How does a protein grip a helical surface where greasy side chains lie right beside charged ones? It must cover the hydrocarbon without stripping water from charges that it cannot pair. That is the problem posed by this site on a bacterial magnesium transporter, and the binder facing it is a nanobody.

The target sequence, which may be a single domain of the transporter: MEYDIRQLVQREPAELAAFLNELINRDFGGLIRLLYRLDISETKLRSILADLPQEDAGVLIASLILEREAQKQKSREEFKQSGEIPEDERW

The starting nanobody: QLQLVESGGGLVQAGGSLRLSCTASGSASAMGWFRQGPGKEREFVAVIAVITQTEYYVDSVKGRFTISRDNAKNTLYLQMNSLKSEDTAVYYCAAWDLDIDPNVYWGKGTRVTVSS

Predicted structure:
Amino acid sequence: MEYDIRQLVQREPAELAAFLNELINRDFGGLIRLLYRLDISETKLRSILADLPQEDAGVLIASLILEREAQKQKSREEFKQSGEIPEDERW
Amino acid sequence: QLQLVESGGGLVQAGGSLRLSCTASGSASAMGWFRQGPGKEREFVAVIAVITQTEYYVDSVKGRFTISRDNAKNTLYLQMNSLKSEDTAVYYCAAWDLDIDPNVYWGKGTRVTVSS
């Protein structure tokens, strides 16, 4: 199943973590594809699951999703600031 | 390789307070505190994401523990108030980075003992 990243990052952090914990069991392939779209590797996901009880993994995964989206938003804002060239130099 | 050094553990009476510190040798995307009590699995306590400053807490510590981070010093803190005997554990600092695969980095831990 494909998940909407924009809707997910608008959830309360605790709700997002609980949802991700459910996704590990219900749709692991969907979770992998979601993380891949965010450039978060399957290797990273499996490392987290190997080190933590499953209920705790959702918290960490949620934090990484939110961090990656914040990183992308920052890059988007930097592009806007540099992407428009003022044509005020008419002298 | 990221190095994590915890400090601040000790013996404290129930109802007391402790502040744990963790100094990292470099930057990370998220950092957190985990604990392992006698005969138990390691469990999540609190996590902070570095850019968003989003904080997560296990329910049993909400309102009593506060996670924070000094970005300039790469230092993570855990303020523990109203300590209970069930908070007795080895507390581990942990860090994750989005761009450094595949490692989750762990400190060696600092022991907290809460006496009644």

Every structure and every change in binding here is a computed prediction, not a measurement. Residues are numbered sequentially along each chain, not by an antibody scheme. Each mutant is made from, and compared with, the baseline, meaning the best design so far.

True or false: would Y56D+D97S boost the nanobody's affinity? False; predicted affinity goes down. In the baseline, binder Y56 lies against target P13, V59, A62 and S63, while binder D97 makes a backbone hydrogen bond to target K44. The mutant cannot be placed reliably, so its contacts are unknown. A carboxylate seems a poor match for that largely nonpolar patch, but either substitution could be responsible.

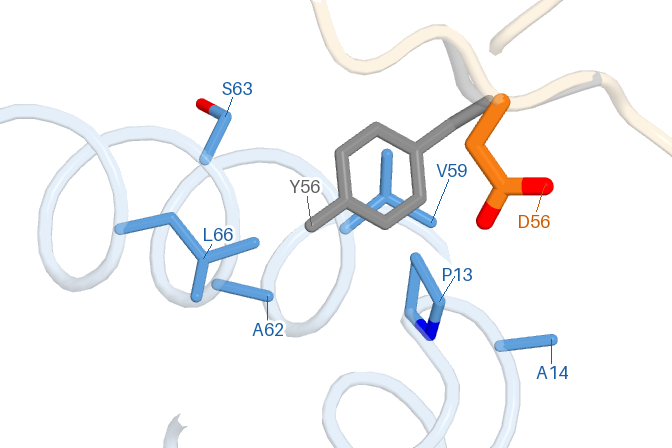
Y56D laid onto the earlier design's pose, with the old side chain in gray, the new one in orange, and target residues including P13, V59, A62 and S63 in blue. Here and below, any dashes link polar atoms that lie close in one sampled model; only those that persist from model to model count as bonds in the text.

Is V47I+L98D expected to increase affinity? No; a large decrease is expected. Binder V47 originally touches target V59, and binder L98 nestles among target I40, L64, E67 and R68. No dependable pose emerges for the mutant. Trading leucine for a charge is chemically more drastic than lengthening valine by a carbon, which makes L98D the likelier cause.

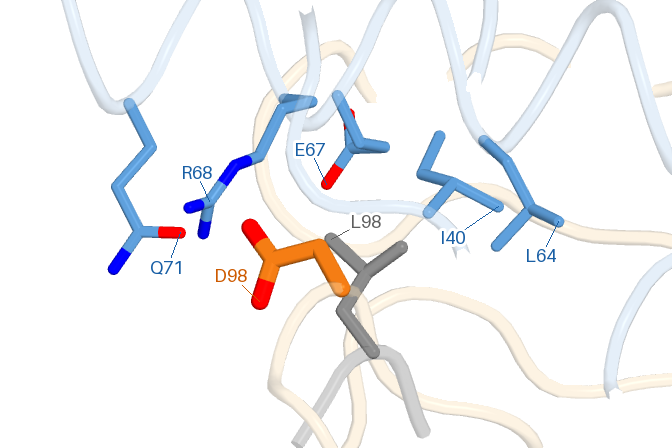
L98D beside target I40, L64, E67 and R68.

Assume T54R+L98R is introduced: is binding predicted to drop? Yes, and steeply. Arginines replace binder T54, which rests on target P13, and the leucine that reaches target I40 and L64. Again the pose is uncertain. Mutants with either charge at binder position 98 fare badly, suggesting a preference for hydrocarbon, although both carry a second substitution.

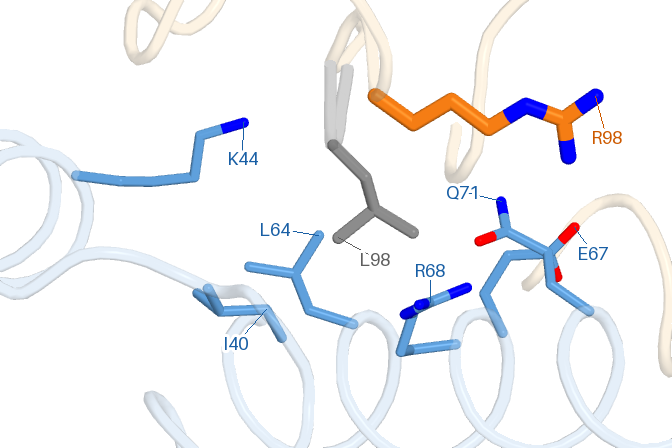
L98R among target I40, K44, L64, E67 and R68.

What does T52A do to binding strength? Predicted strength increases, and this mutant becomes the baseline. Binder A52 keeps threonine's contact with target L66 and adds a backbone hydrogen bond to target E67. Elsewhere, binder S29 now meets target E67, and binder V104 meets target L60. The smaller side chain may let the loop's backbone settle closer to the helix.

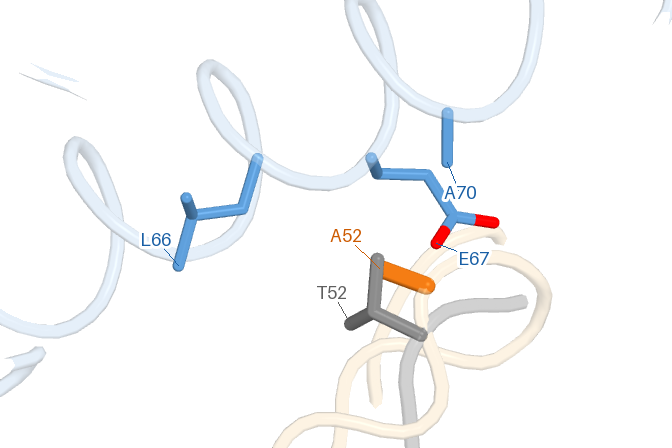
T52A next to target L66, E67 and A70.

True or false: would W96V raise affinity? True; predicted affinity rises sharply, and W96V joins T52A in the baseline. The binder's tryptophan lies against target L60, S63 and L64 and hydrogen-bonds to that serine. Valine gives up the serine but keeps both leucines, while binder A49 gains contact with target E67 and binder F44 with target D56. Perhaps the bulky ring hinders the surrounding fit by more than its hydrogen bond repays.

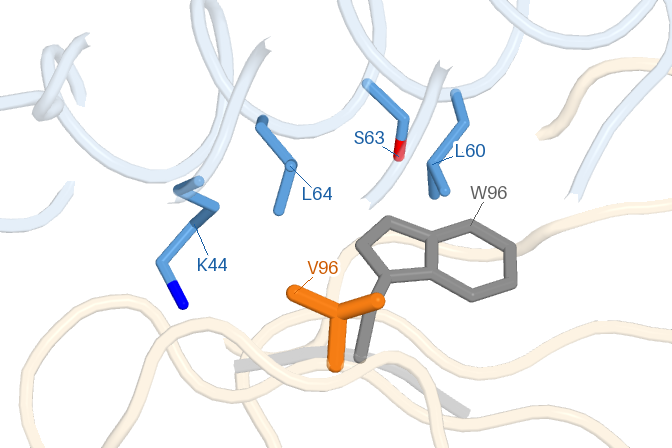
W96V facing target K44, L60, S63 and L64.

Should we expect D101N to increase affinity? No; essentially no change is expected, and the baseline stays. Aspartate and asparagine at binder position 101 make the same backbone hydrogen bond to target K44, so the negative charge appears to add little, even near a lysine.

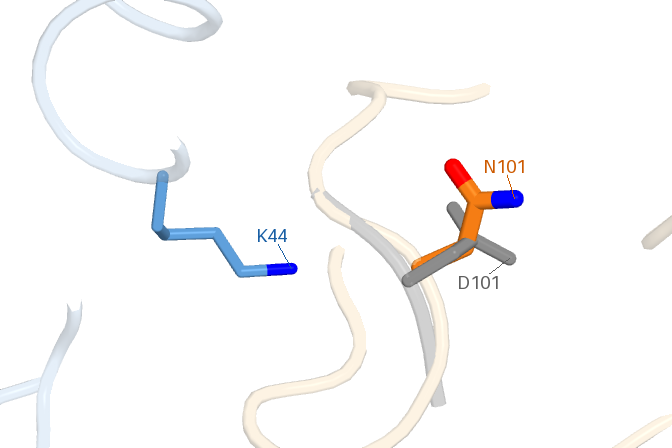
D101N beside target K44.

Suppose L98W is introduced: is binding predicted to fall? Yes, by a wide margin. The indole still touches target L64, E67 and R68, but it exchanges target I40 for Q71, and binder D99 loses its salt bridge to target R68. New hydrogen bonds elsewhere do not compensate. Being hydrophobic seems insufficient here if the side chain is large enough to disturb its neighbours.

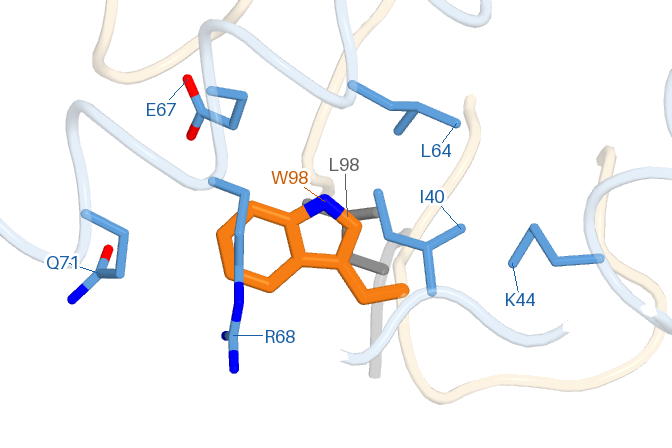
L98W among target I40, L64, E67, R68 and Q71.

How does I51L affect binding strength? Predicted strength is about the same, so isoleucine stays. Binder I51 leans on target E67 and A70, whereas leucine shifts along the helix to target A70, Q71 and K74. Both keep the backbone hydrogen bond to target E67, and one set of side-chain contacts appears to be worth about as much as the other.

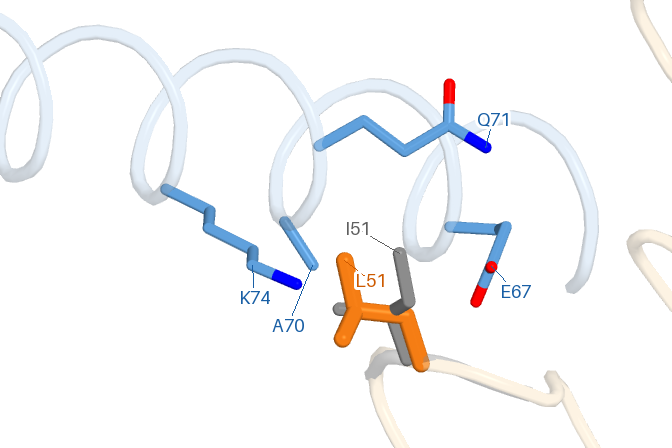
I51L alongside target E67, A70, Q71 and K74.

True or false: would I51K boost affinity? False; modelled affinity falls a long way. Lysine retains the backbone bond to target E67 and touches target A70 and Q71, yet forms no salt bridge with the glutamate. It plausibly brings the cost of an unpaired charge to a spot that suits a branched hydrocarbon.

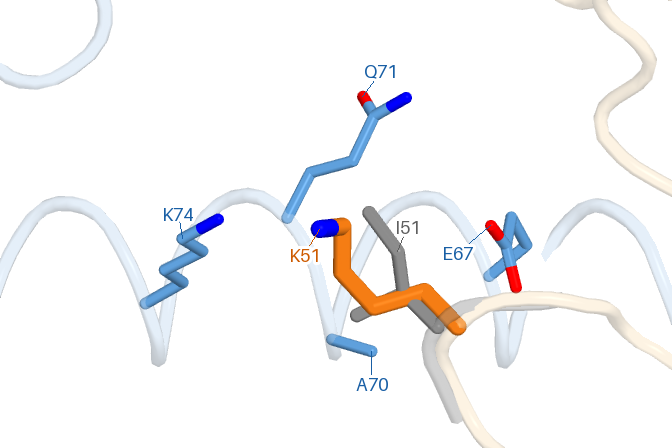
I51K alongside target E67, A70, Q71 and K74.

Is D97N+L98D expected to improve affinity? No; a large decrease is expected. Binder N97 preserves the backbone hydrogen bond to target K44. Binder D98 also makes a backbone bond to that lysine, but abandons leucine's packing against target I40, L64, E67 and R68, and the salt bridge from binder D99 to target R68 disappears. The contacts point to L98D, although the pair does not isolate it.

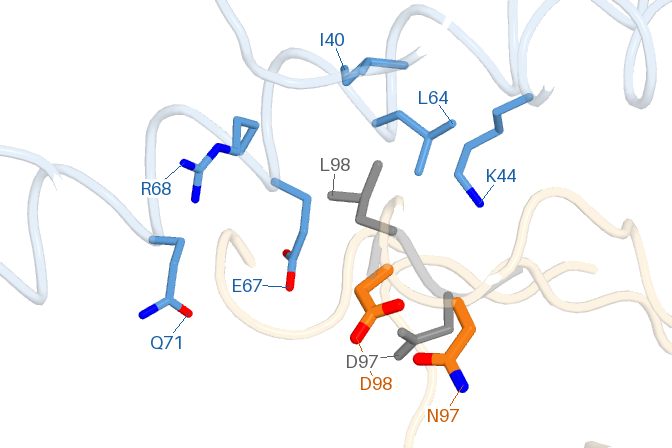
D97N+L98D with target I40, K44, L64, E67 and R68.

Assume we make A30V+L98I: is binding predicted to drop? No, it is predicted to stay level, and neither substitution is kept. Binder A30 only grazes target L60, S63 and L64, and valine makes fuller contact with them. Binder I98 holds target L64, E67 and R68 but misses I40. Both changes may be harmless, or a gain may be cancelling a loss.

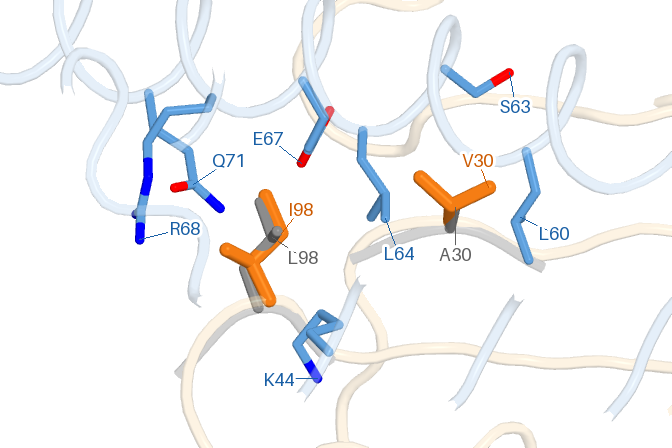
A30V+L98I with target L60, S63, L64, E67 and R68.

What is the impact of T54L? Predicted binding strength decreases. In this baseline binder T54 touches target L66, and leucine does too. However, binder A52 loses that same target residue, and binder Y56 slips from target A62 and S63 toward A14. The larger side chain may be displacing its neighbours.

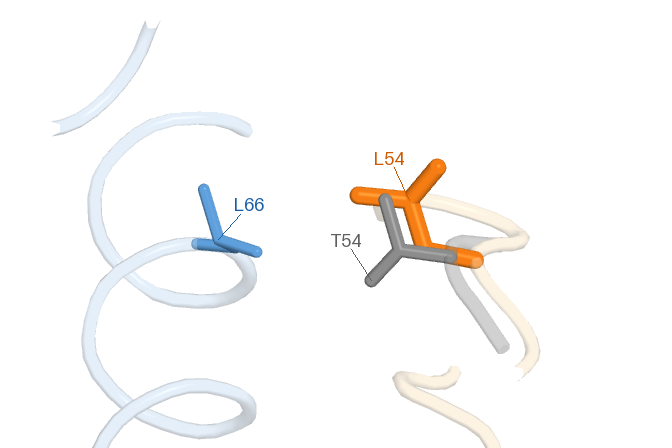
T54L against target L66.

True or false: would L98N strengthen binding? False; predicted affinity goes down. Asparagine still reaches target I40, L64 and R68 and adds a hydrogen bond to the backbone of target L64, but no longer rests against target E67. Its leucine-like size may explain why the loss is milder than with tryptophan, while its polar amide is probably costlier to bury than hydrocarbon.

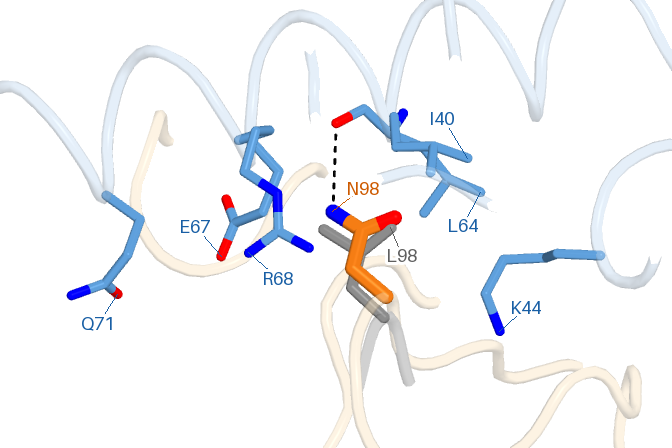
L98N among target I40, L64, E67 and R68.

Is Y56L+D101Y expected to increase affinity? Yes, an increase is expected, and both substitutions enter the baseline. Binder L56 keeps target P13 and V59, picks up A14, and releases A62, S63 and L66. Binder Y101 retains the backbone hydrogen bond to target K44. Nearby, binder P102 moves its backbone bond from target S47 to K44, and binder V104 takes up one with target S47. The gain could come from leucine's fit on a nonpolar patch, from the rearranged loop, or from both.

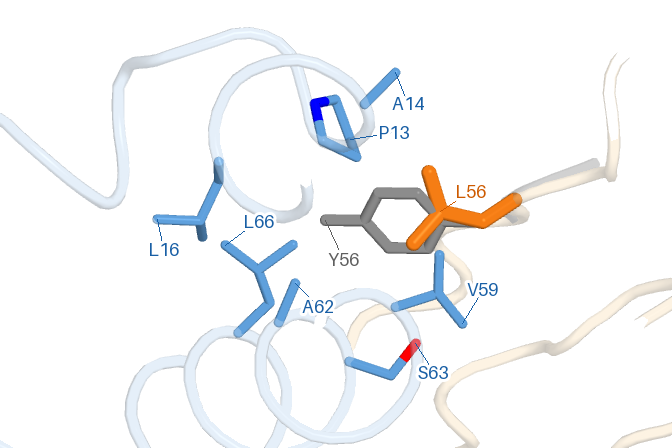
Y56L near target P13, A14, V59, A62, S63 and L66.

If L56R is introduced, is binding predicted to weaken? Yes, a drop is predicted. Arginine touches target P13, A14 and V59 just as leucine does, so the contacts alone do not explain the result. A reasonable inference is that these nonpolar residues offer its charge nothing in return for lost water.

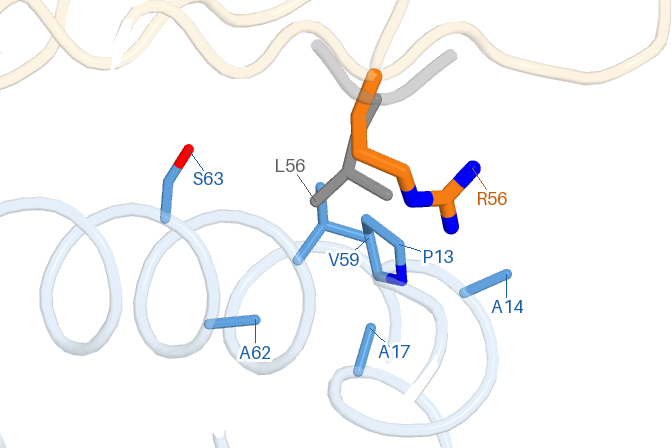
L56R near target P13, A14 and V59.

What effect does V104R have on binding strength? Little or none is predicted, and valine stays. Binder V104 touches target I48 and makes a backbone hydrogen bond to target S47. Arginine instead lies along target I48 and A50 and hydrogen-bonds to their backbone, while binder D97 loses its bond to target K44. Gains and losses appear to balance.

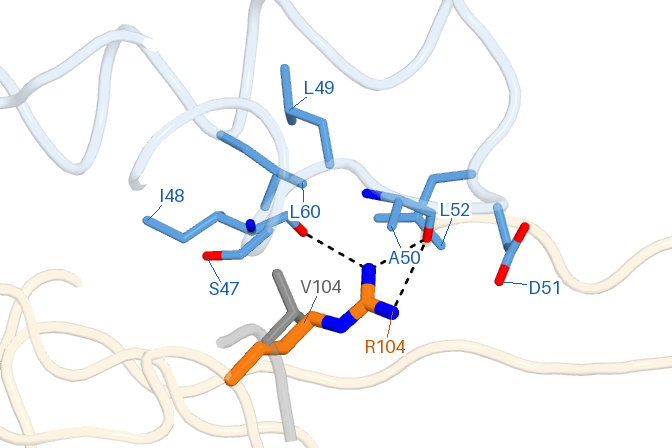
V104R beside target S47, I48 and A50.

True or false: would A49R+L98F boost affinity? False; computed affinity drops heavily. Binder position 49 leaves target E67 for S63 and L66, with the arginine hydrogen-bonding to the serine. Binder F98 keeps target L64, E67 and R68 but loses I40. The isoleucine mutant loses that contact with no net penalty, so ring bulk or crowding by the arginine may matter more, and the pair cannot separate them.

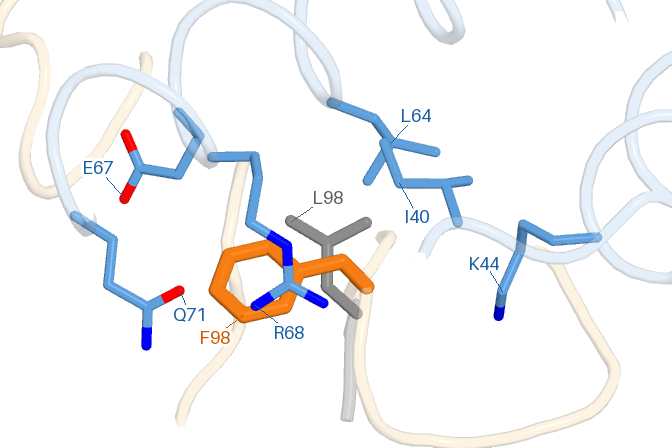
L98F among target I40, L64, E67 and R68.

Should I51N be expected to raise affinity? No; a large decrease is expected. Asparagine keeps the backbone bond to target E67 and even adds a side-chain hydrogen bond to it, but loses isoleucine's contact with target A70. As with lysine, a polar group seems a poor replacement for hydrocarbon here, perhaps because water already satisfies the glutamate well.

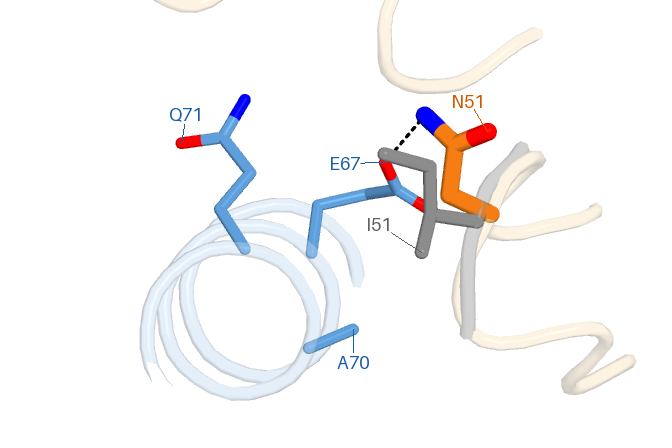
I51N alongside target E67, A70 and Q71.

Assume I51L is made in the present baseline: is binding predicted to drop? No, it is again predicted to stay level, and isoleucine is retained. Leucine once more keeps the backbone bond to target E67 and lies against target A70, Q71 and K74. The same result in two backgrounds supports the idea that either branched hydrocarbon serves.

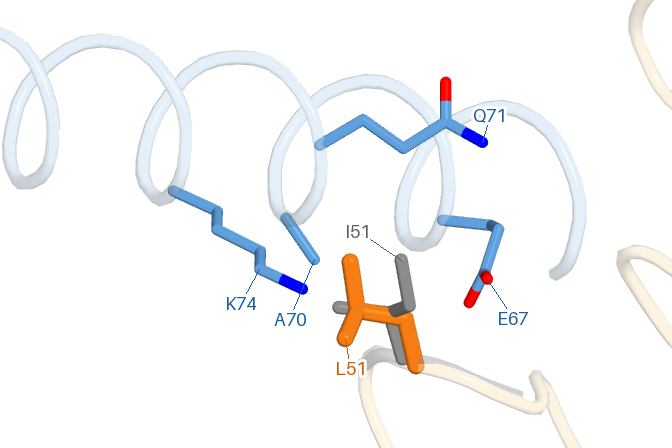
I51L with target E67, A70, Q71 and K74.

The best design overall is therefore T52A+W96V+Y56L+D101Y. It is predicted to bind far better than the starting nanobody, and its interface is modelled with confidence.

Its sequence: QLQLVESGGGLVQAGGSLRLSCTASGSASAMGWFRQGPGKEREFVAVIAVIAQTELYVDSVKGRFTISRDNAKNTLYLQMNSLKSEDTAVYYCAAVDLDIYPNVYWGKGTRVTVSS

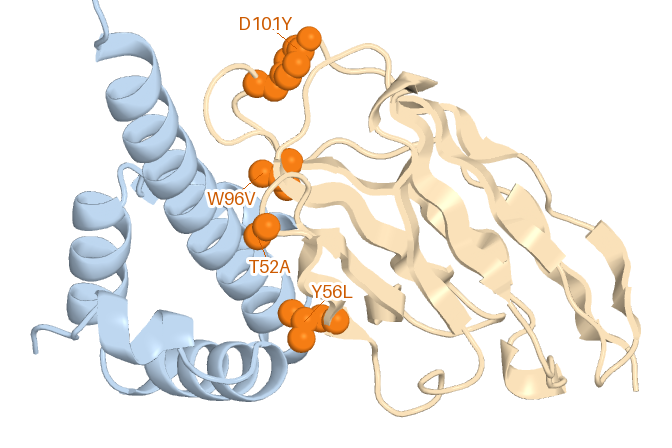
The whole final complex, with the target in pale blue, the binder in pale orange, and the side chains that differ from the start as orange spheres.

So what does this target want from a binder? The predictions favor modestly sized nonpolar side chains along the helix that carries target V59 to A70. On the binder, that means valine at 96 against target L60 and L64, leucine at 98 among target I40, L64, E67 and R68, isoleucine or leucine at 51 over target A70, and alanine at 52 beside target L66. Leucine at binder 56, favored together with Y101, covers target P13, A14 and V59. Around this packing, the target's charged residues are met mainly through backbone hydrogen bonds, from binder 50 to 52 to target E67 and from binder 97, 101 and 102 to target K44, along with the salt bridge between binder D99 and target R68.

The predictions tolerate asparagine at binder 101 and arginine at 104. They disfavor charged or amide side chains at binder 51 and 98, charge at 56, tryptophan at 96 or 98, and leucine in place of threonine at 54. On this surface, they favor a well-fitted hydrocarbon over an extra side-chain hydrogen bond that sacrifices it.